# A minibinder against 5'(3')-deoxyribonucleotidase

Target, 5'(3')-deoxyribonucleotidase: MVIFVDMDEVIADTYGAHIEIYNKQFSENLTLELCNGNEVWRMVPPERQQSVRDHARNRGFFRNLKPIKNAQVVLRKLNEKHEVYIASAAMQFPNSLEEKSDWLDEHLSFIPWQNRILCGHKHILLGDVLIDDRSYNLEKFDGRTLLFTSPHNIRTTGFERANNWLEVADKLL

Starting minibinder: MKEIPSKEFIERLEKKLAETDDPDLRELLKEAIKQAKNNPTVRGRELRGHLLMEVVYKGKVFILAV

Predicted structure:
């Protein structure tokens, strides 16, 4: 199969990074549970919201993301059986392309750079499976879609859901 | 990846540039168009009806789907 996998909130933990940076920056104790399915920036005082939204503009934000649990192990197994591509939309953030490239070299070295695709819109990709955390990427994809659970999409319906990489493995391996 | 005639990419790249407002994607697309116009061939391949192009950008190689 040809499998497209999003990076942000599927392989790399951007949600957790926002919480960690916010708590350190403002000496707060925001938790994943307290966010209750909302974007992190919605859970902070109005005067701090733009600061949280701007985290991705800072050098090192994307470069220092933590891998999502079991992503590397399951992706390695999928890549042995299928054609796996990391699909990323171009970002409005000035350092994201370079930092994401370096991050993938470190954490997903078994995915060759030829299989790391930049595209404008993921739904225009032609393949067998798209794994993404955002419904707007899945809506128009002409293959099987897996909505990968992220804290911001826990109430999203209408898609086949995978709650973690072990569920992805059960569905695709 | 293989050498593909650059003419196969140019119209697709220019169409995507006209459709895109993202400053970083626009900068990458402009560089890709420059590379396609300056060489008779570029490295790339077909994937399920897309053309994938190798683009050198800021000293790194990226794969751009068109």
């Amino acid at each position: 199969m040809v499998i497209f996998v999003d990076m942000d909130e599927v392989i790399a933990d951007t949600y957790g990074a926002h919480i960690e940076i916010y708590n350190k920056q403002f000496s707060e104790n925001l938790t994943l549970e307290l966010c209750n399915g909302n974007e992190v920036w919605r859970m902070v005082p109005p005067e701090r919201q733009q600061s949280v939204r701007d985290h991705a503009r800072n050098r090192g934000f994307f470069r220092n993301l933590k891998p999502i649990k079991n992503a590397q192990v399951v992706l390695r197994k999928l890549n042995e059986k299928h054609e796996v591509y990391i699909a990323s939309a171009a970002m409005q953030f000035p350092n994201s392309l370079e930092e994401k490239s370096d991050w993938l070299d470190e954490h997903l070295s078994f995915i060759p750079w030829q299989n790391r695709i930049l595209c404008g819109h993921k739904h225009i990709l032609l393949g067998d499976v798209l794994i993404d955390d955002r419904s707007y990427n899945l809506e128009k994809f002409d293959g099987r879609t897996l909505l990968f659970t992220s804290p911001h999409n826990i109430r999203t319906t209408g898609f086949e859901r995978a709650n973690n990489w072990l569920e992805v493995a059960d569905k695709l391996l | 990846m293989k050498e593909i005639p650059s003419k196969e990419f140019i119209e697709r790249l220019e169409k995507k540039l006209a459709e895109t407002d993202d400053p970083d994607l626009r900068e990458l697309l402009k560089e890709a168009i420059k590379q396609a116009k300056n060489n008779p061939t570029v490295r790339g391949r077909e994937l399920r009806g897309h053309l994938l192009m190798e683009v050198v950008y800021k000293g790194k190689v990226f794969i751009l789907a068109v």

All structures and binding outcomes described here were predicted by computer rather than measured.

## The binder's fourth strand and nearby contacts

Bearing L47F and F62I, the binder was predicted to bind far less strongly than the starting design, which was retained. Binder L47 had rested in a loop against target V2, F4 and Y85, while F62, in the binder's fourth strand, had covered target L97, S101 and L118. The mutant could not be placed reliably on the target. Both side chains stayed hydrophobic, so shape may have mattered, but their effects could not be separated.

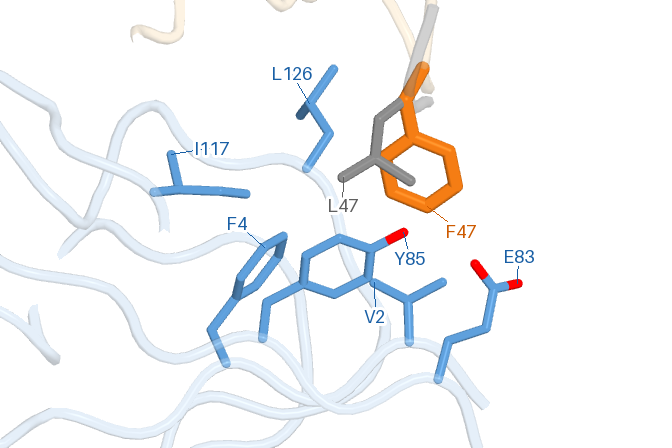
L47F beside target V2, F4, E83, Y85, I117 and L126, with the old side chain gray, the new one orange and target residues blue. These views use one predicted model apiece and draw its polar contacts as dashes; only those that persist from model to model count as bonds in the text.

With E54W and I63L, the binder was modelled as binding far less readily, and the starting design stood. Binder E54 had touched target W113. Binder I63 had nestled among target W113, Q114 and I117 while forming a backbone hydrogen bond with target L118. No dependable complex emerged for the mutant. The bulky tryptophan may have crowded this patch, or leucine may have suited the strand less well than β-branched isoleucine.

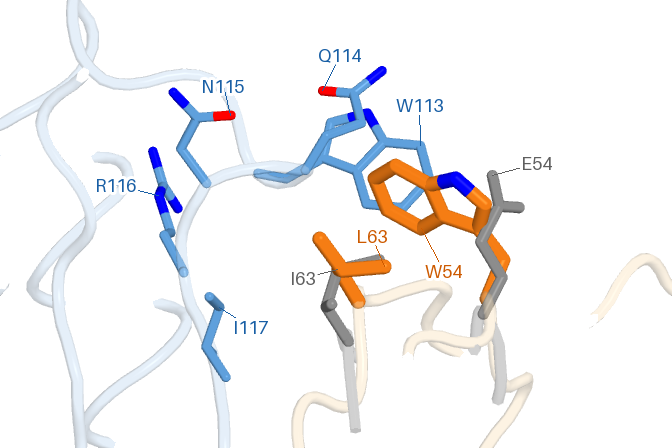
I63L and E54W beside target W113, Q114, N115, R116 and I117.

## The second helix and the polar contacts

In terms of predicted binding, L25Y made the binder far superior to the starting design, and this mutant became the best design so far. In the binder's second helix, leucine had only grazed target A90 and G120. Tyrosine lay against both and formed a hydrogen bond to the G120 backbone. Glycine leaves its backbone accessible, so a longer side chain with a flat ring and a terminal hydroxyl probably suited this surface by supplying both packing and a polar anchor.

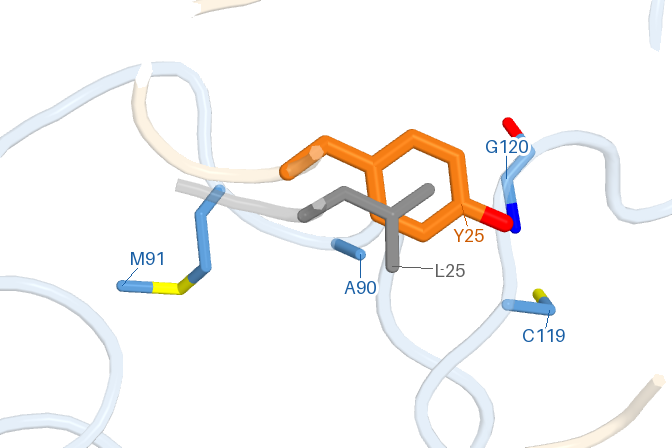
L25Y beside target A90, M91, C119 and G120.

Compared with the best design so far, the mutant carrying Q35E, N39L and R48P was computed to bind far worse and was set aside. Binder Q35 and N39 had made no lasting contact, whereas R48 had leaned on target V2 and L126 and formed a salt bridge with target D128. The mutant had no reliable binding geometry. R48P was the likeliest cause, since proline removes the charge and restricts the backbone, but it was not tested alone.

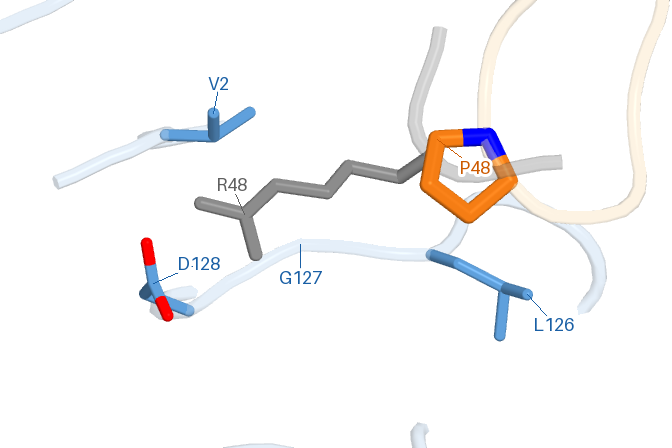
R48P beside target V2, L126, G127 and D128.

The model indicated that D24R, K60L and I63V greatly weakened the interface, so none was kept. Binder D24 had hydrogen-bonded to the backbone of target F93 and touched P94, while binder K60 had lain against target E98 and paired with D102. The mutations reversed one charge, removed another and shortened the isoleucine facing target W113, Q114 and I117. Any of these could have contributed, and the mutant's placement was too uncertain to distinguish them.

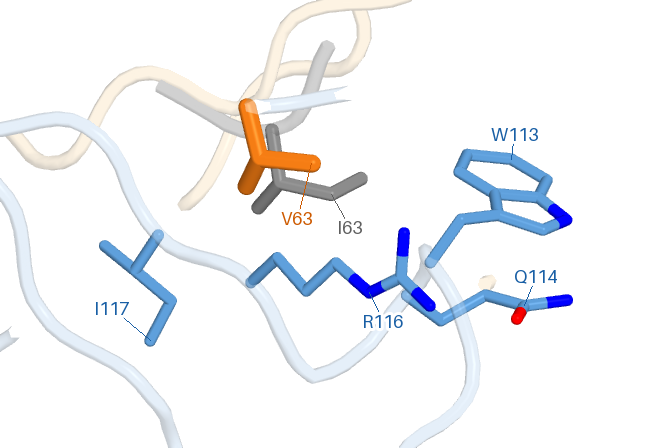
I63V beside target W113, Q114, R116 and I117.

D22L, V61L and F62N were evaluated together, and the predicted effect on binding was roughly neutral, leaving the best design so far unchanged. Binder residue 22 exchanged its packing against target M91 for glancing contacts with Q92, G120 and H121. Binder L61 still met target W113, and N62 kept target L118 but lost L97. The aromatic ring at position 62 thus seemed dispensable here, although new contacts from the binder's helix to target Q92 and C119 may have compensated.

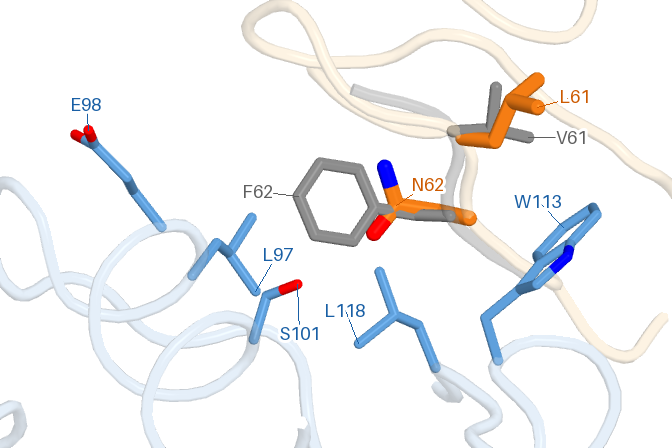
F62N and V61L beside target L97, E98, S101, W113 and L118.

## The loop around residue 48 and the adjoining strands

Bearing L47G alone, the binder was predicted to bind far less strongly, and the mutation was dropped. The leucine had packed against target F4 and Y85, and with glycine no convincing complex formed. Glycine both removes a side chain and frees the backbone, so the loss need not have come from packing. A more flexible loop may have failed to hold neighboring binder residues, such as R48, in position.

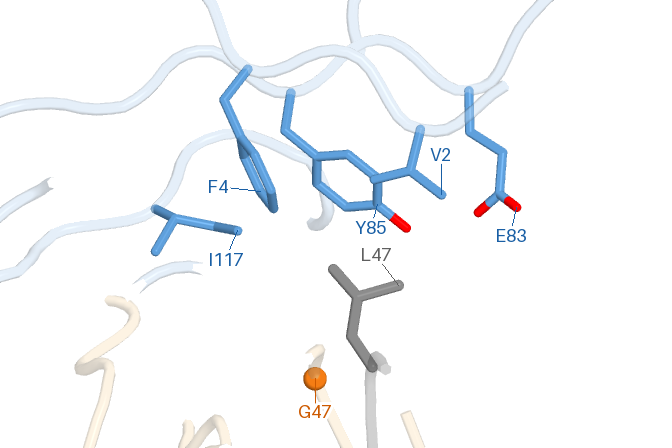
L47G beside target V2, F4, E83, Y85 and I117.

With H50A and V61P, the binder was expected to bind more readily, and both mutations joined L25Y in the best design so far. Binder H50 had hydrogen-bonded to the backbone of target I124 and L126 and packed against L125 and L126, whereas alanine merely brushed I124. Binder P61 preserved the contact with target W113, and F62 regained target S101. These contacts did not readily explain the gain. Relief of crowding at position 50 or a stiffer backbone at position 61 might have helped.

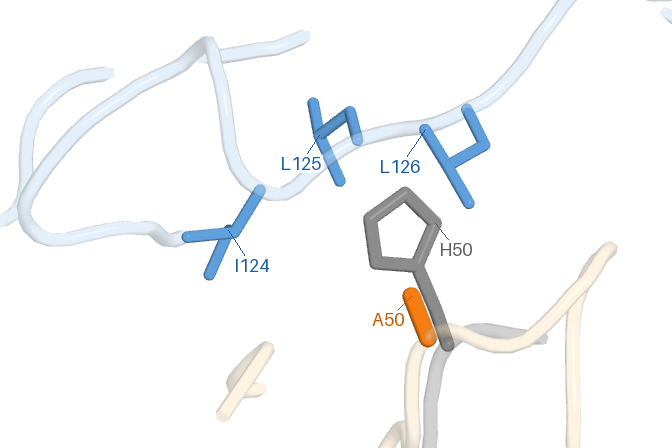
H50A beside target I124, L125 and L126.

In terms of predicted binding, K16A and L52A made the binder inferior to the best design so far, and neither was retained. Binder K16 had only skimmed target I124, but L52, in the third strand, had packed against target I117. Neither alanine kept a steady contact, and binder L47 gained target I117 while losing F4. Removing hydrophobic cover from I117 was the more plausible cause, though the pair left this unproven.

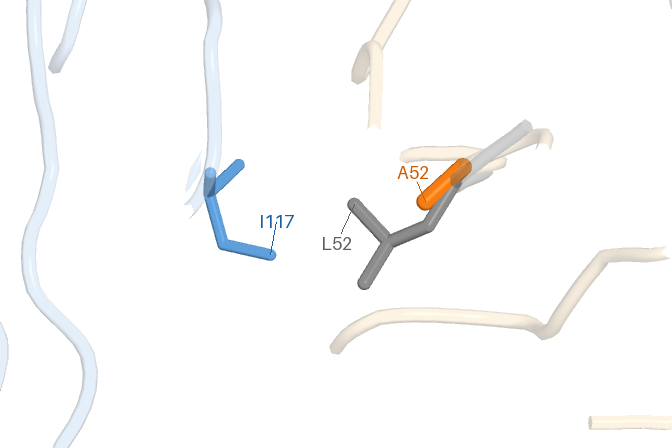
L52A beside target I117.

Set against the best design so far, the mutant with R48A and I63V was computed to bind worse and was discarded. Binder A48 lost the salt bridge to target D128, although it touched target F4, L125 and L126 and made a backbone hydrogen bond with L126. Binder V63 kept its backbone bond to target L118 but no longer reached I117. The new loop contacts apparently did not make up for the missing charge, the shorter strand side chain, or both.

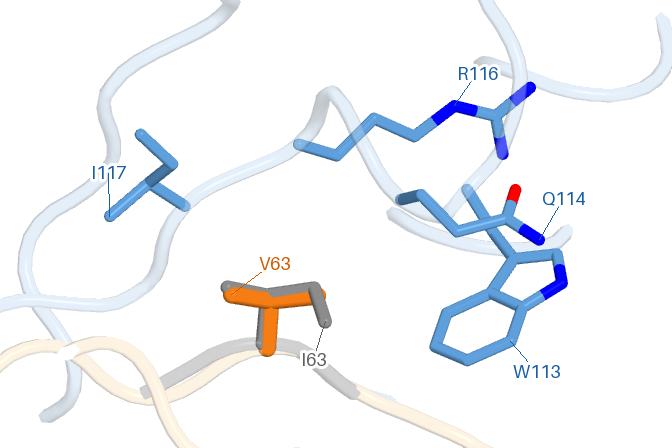
I63V beside target W113, Q114, R116 and I117.

According to the model, R48E, F62Y and A65M greatly weakened the interface, and they were not carried forward. The mutant found no trustworthy position on the target. Glutamate put a negative charge where binder R48 had paired with target D128, making repulsion plausible. Tyrosine also added a hydroxyl to the ring that had faced target L97 and L118, and methionine added bulk where binder A65 had bonded to the L118 backbone.

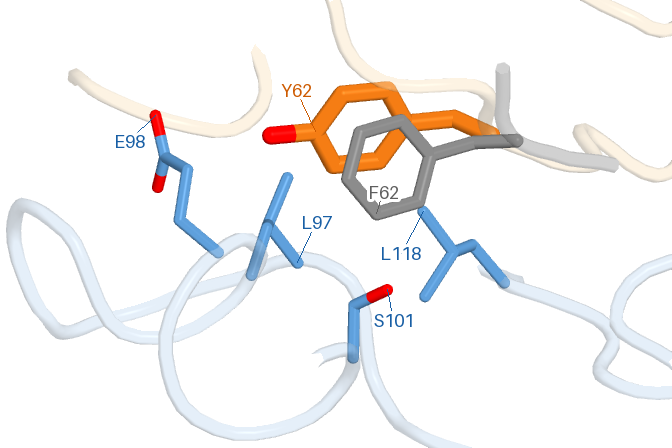
F62Y beside target L97, E98, S101 and L118.

D22K, L47P and Y57F were evaluated for their effect on binding, and the prediction was favorable, so all three entered the best design so far. Binder K22 gave up contacts with target M91 and Q92, P47 gave up target F4 and Y85, and F57 stayed against target L97. Elsewhere, binder Y25 gained a backbone hydrogen bond with target M91, while binder M1 and R45 made new contacts with target Q114. Proline may have organized the loop that glycine had loosened, although no single mutation could be credited.

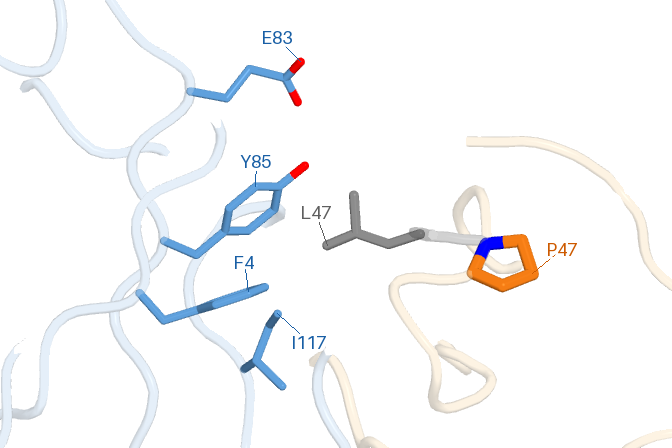
L47P beside target F4, E83, Y85 and I117.

## The target surfaces around E83, P94 and L126

Bearing D24H and R48Y, the binder was predicted to bind far less strongly, and both mutations were rejected. Binder D24 had made only light contact with target M91, F93 and P94. Binder R48 had by then formed a salt bridge with target E83, a hydrogen bond to Y85 and a backbone bond with L126, while resting on F4. The mutant yielded no reliable complex, perhaps because a rigid, neutral tyrosine could not reproduce that network, though histidine may also have contributed.

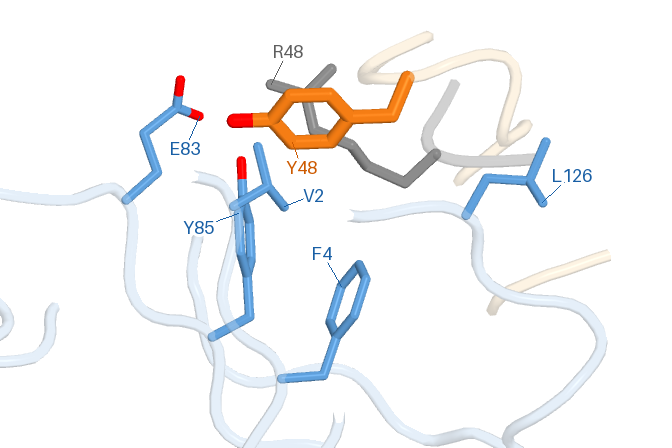
R48Y beside target V2, F4, E83, Y85 and L126.

With A50N, the binder was expected to bind about as before, and alanine was retained. Binder A50 had packed against target I124 and shared a backbone hydrogen bond with it. Asparagine instead touched target L126 and bonded to its backbone, while binder R48 switched its salt bridge from target E83 to D128. The loop appeared to have traded one set of interactions for another of similar value.

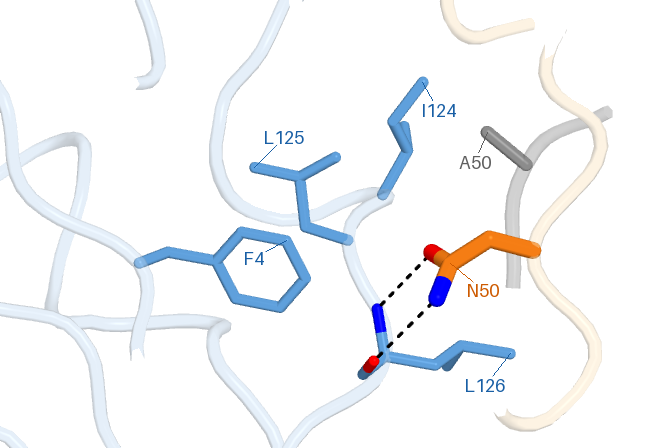
A50N beside target F4, I124, L125 and L126.

In terms of modelled binding, M1R, D24L and L64W left the binder far inferior to the best design so far, which stood. Binder R1 exchanged target Q114 for a salt bridge with E83 and a hydrogen bond to Y85. Binder L24 touched target P94, and W64 remained against target L118. However, binder Y25 lost its backbone bond to target M91, and R45 lost target Q114. The new contacts may have come at the expense of better-placed ones.

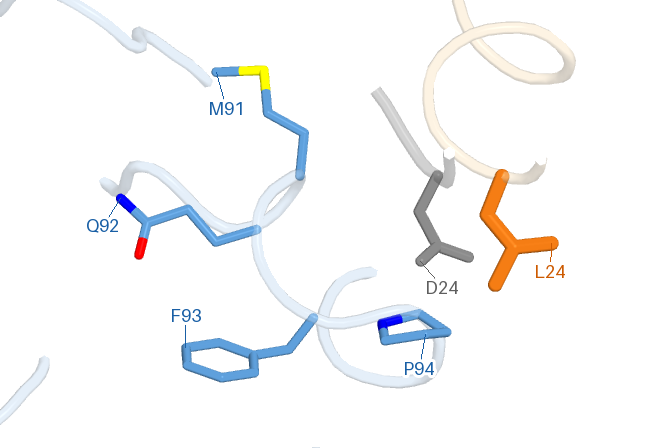
D24L beside target M91, Q92, F93 and P94.

Relative to the best design so far, the mutant with R48P and E54V was computed to bind far worse and was set aside. Binder V54 still touched target W113, but P48 kept none of arginine's contacts with target F4, E83, Y85 and L126. The binder shifted on the target, also losing hydrogen bonds to target M91 and Q114. Proline lacks both a positive charge and a backbone NH, so the loop had plausibly lost its anchor.

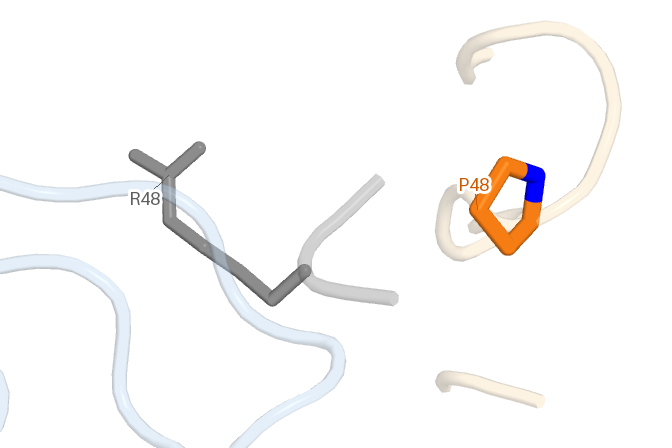
Close-up of R48P in the binder.

The model indicated that R45T and R48M weakened the interface, and neither was kept. Binder R45 had rested on target Y85 and Q114 and hydrogen-bonded to N115 and the Q114 backbone, whereas threonine touched target L126 instead. Binder M48 made no lasting contact. This polar patch seemed to favor arginine's combination of reach, charge and hydrogen-bond donors, although the cost could not be divided between the two positions.

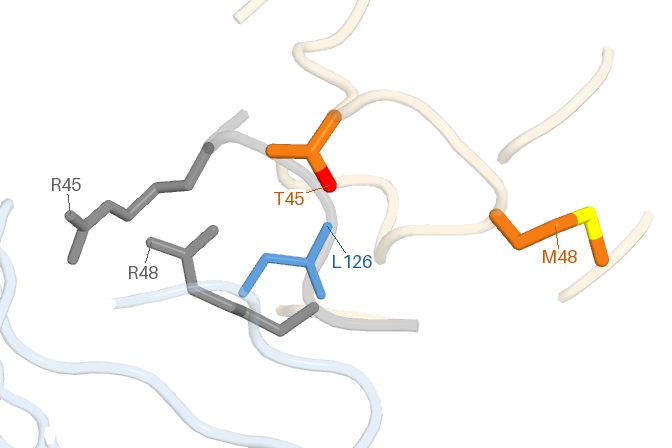
R48M and R45T with target L126.

## What the target wants from a binder

The best design overall carried D22K, L25Y, L47P, H50A, Y57F and V61P. It was predicted to bind far better than the starting design, with a confidently modelled interface.

Its sequence: MKEIPSKEFIERLEKKLAETDKPDYRELLKEAIKQAKNNPTVRGREPRGALLMEVVFKGKPFILAV

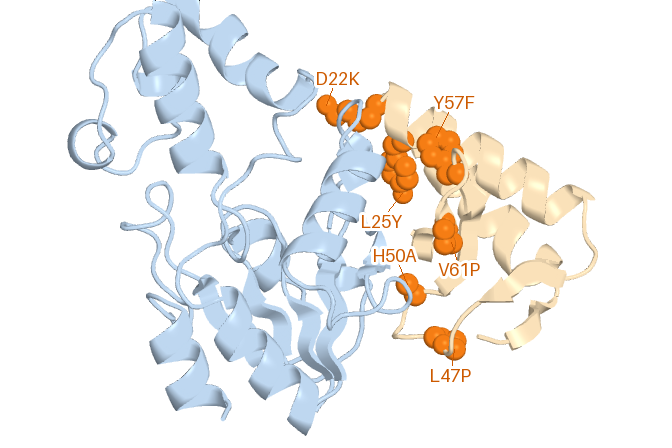
The whole final complex, with the target pale blue, the binder pale orange and side chains that differ from the start as orange spheres.

The predictions favored a binder strand whose backbone paired with target L118 through I63 and A65, surrounded by hydrophobic side chains. Binder L52 and I63 covered target I117, P61 and I63 met target W113, and F57 and F62 met target L97. In the helix, they favored tyrosine at position 25, near target M91 and G120, the only gain traced to a single mutation.

In the binder's loop, the predictions favored arginine at position 45 for target Q114 and N115, and at position 48 for target E83 or D128. Position 47 accepted leucine or proline, suggesting that loop shape mattered more than direct packing, and position 50 accepted alanine or asparagine.

The clearest change to avoid was glycine at binder position 47. Every mutant that replaced binder R48, I63, D24 or E54 was also predicted to bind worse, as was the one that shortened L52. Those mutations always came with others, so the predictions favored preserving these residues without establishing what each contributed alone.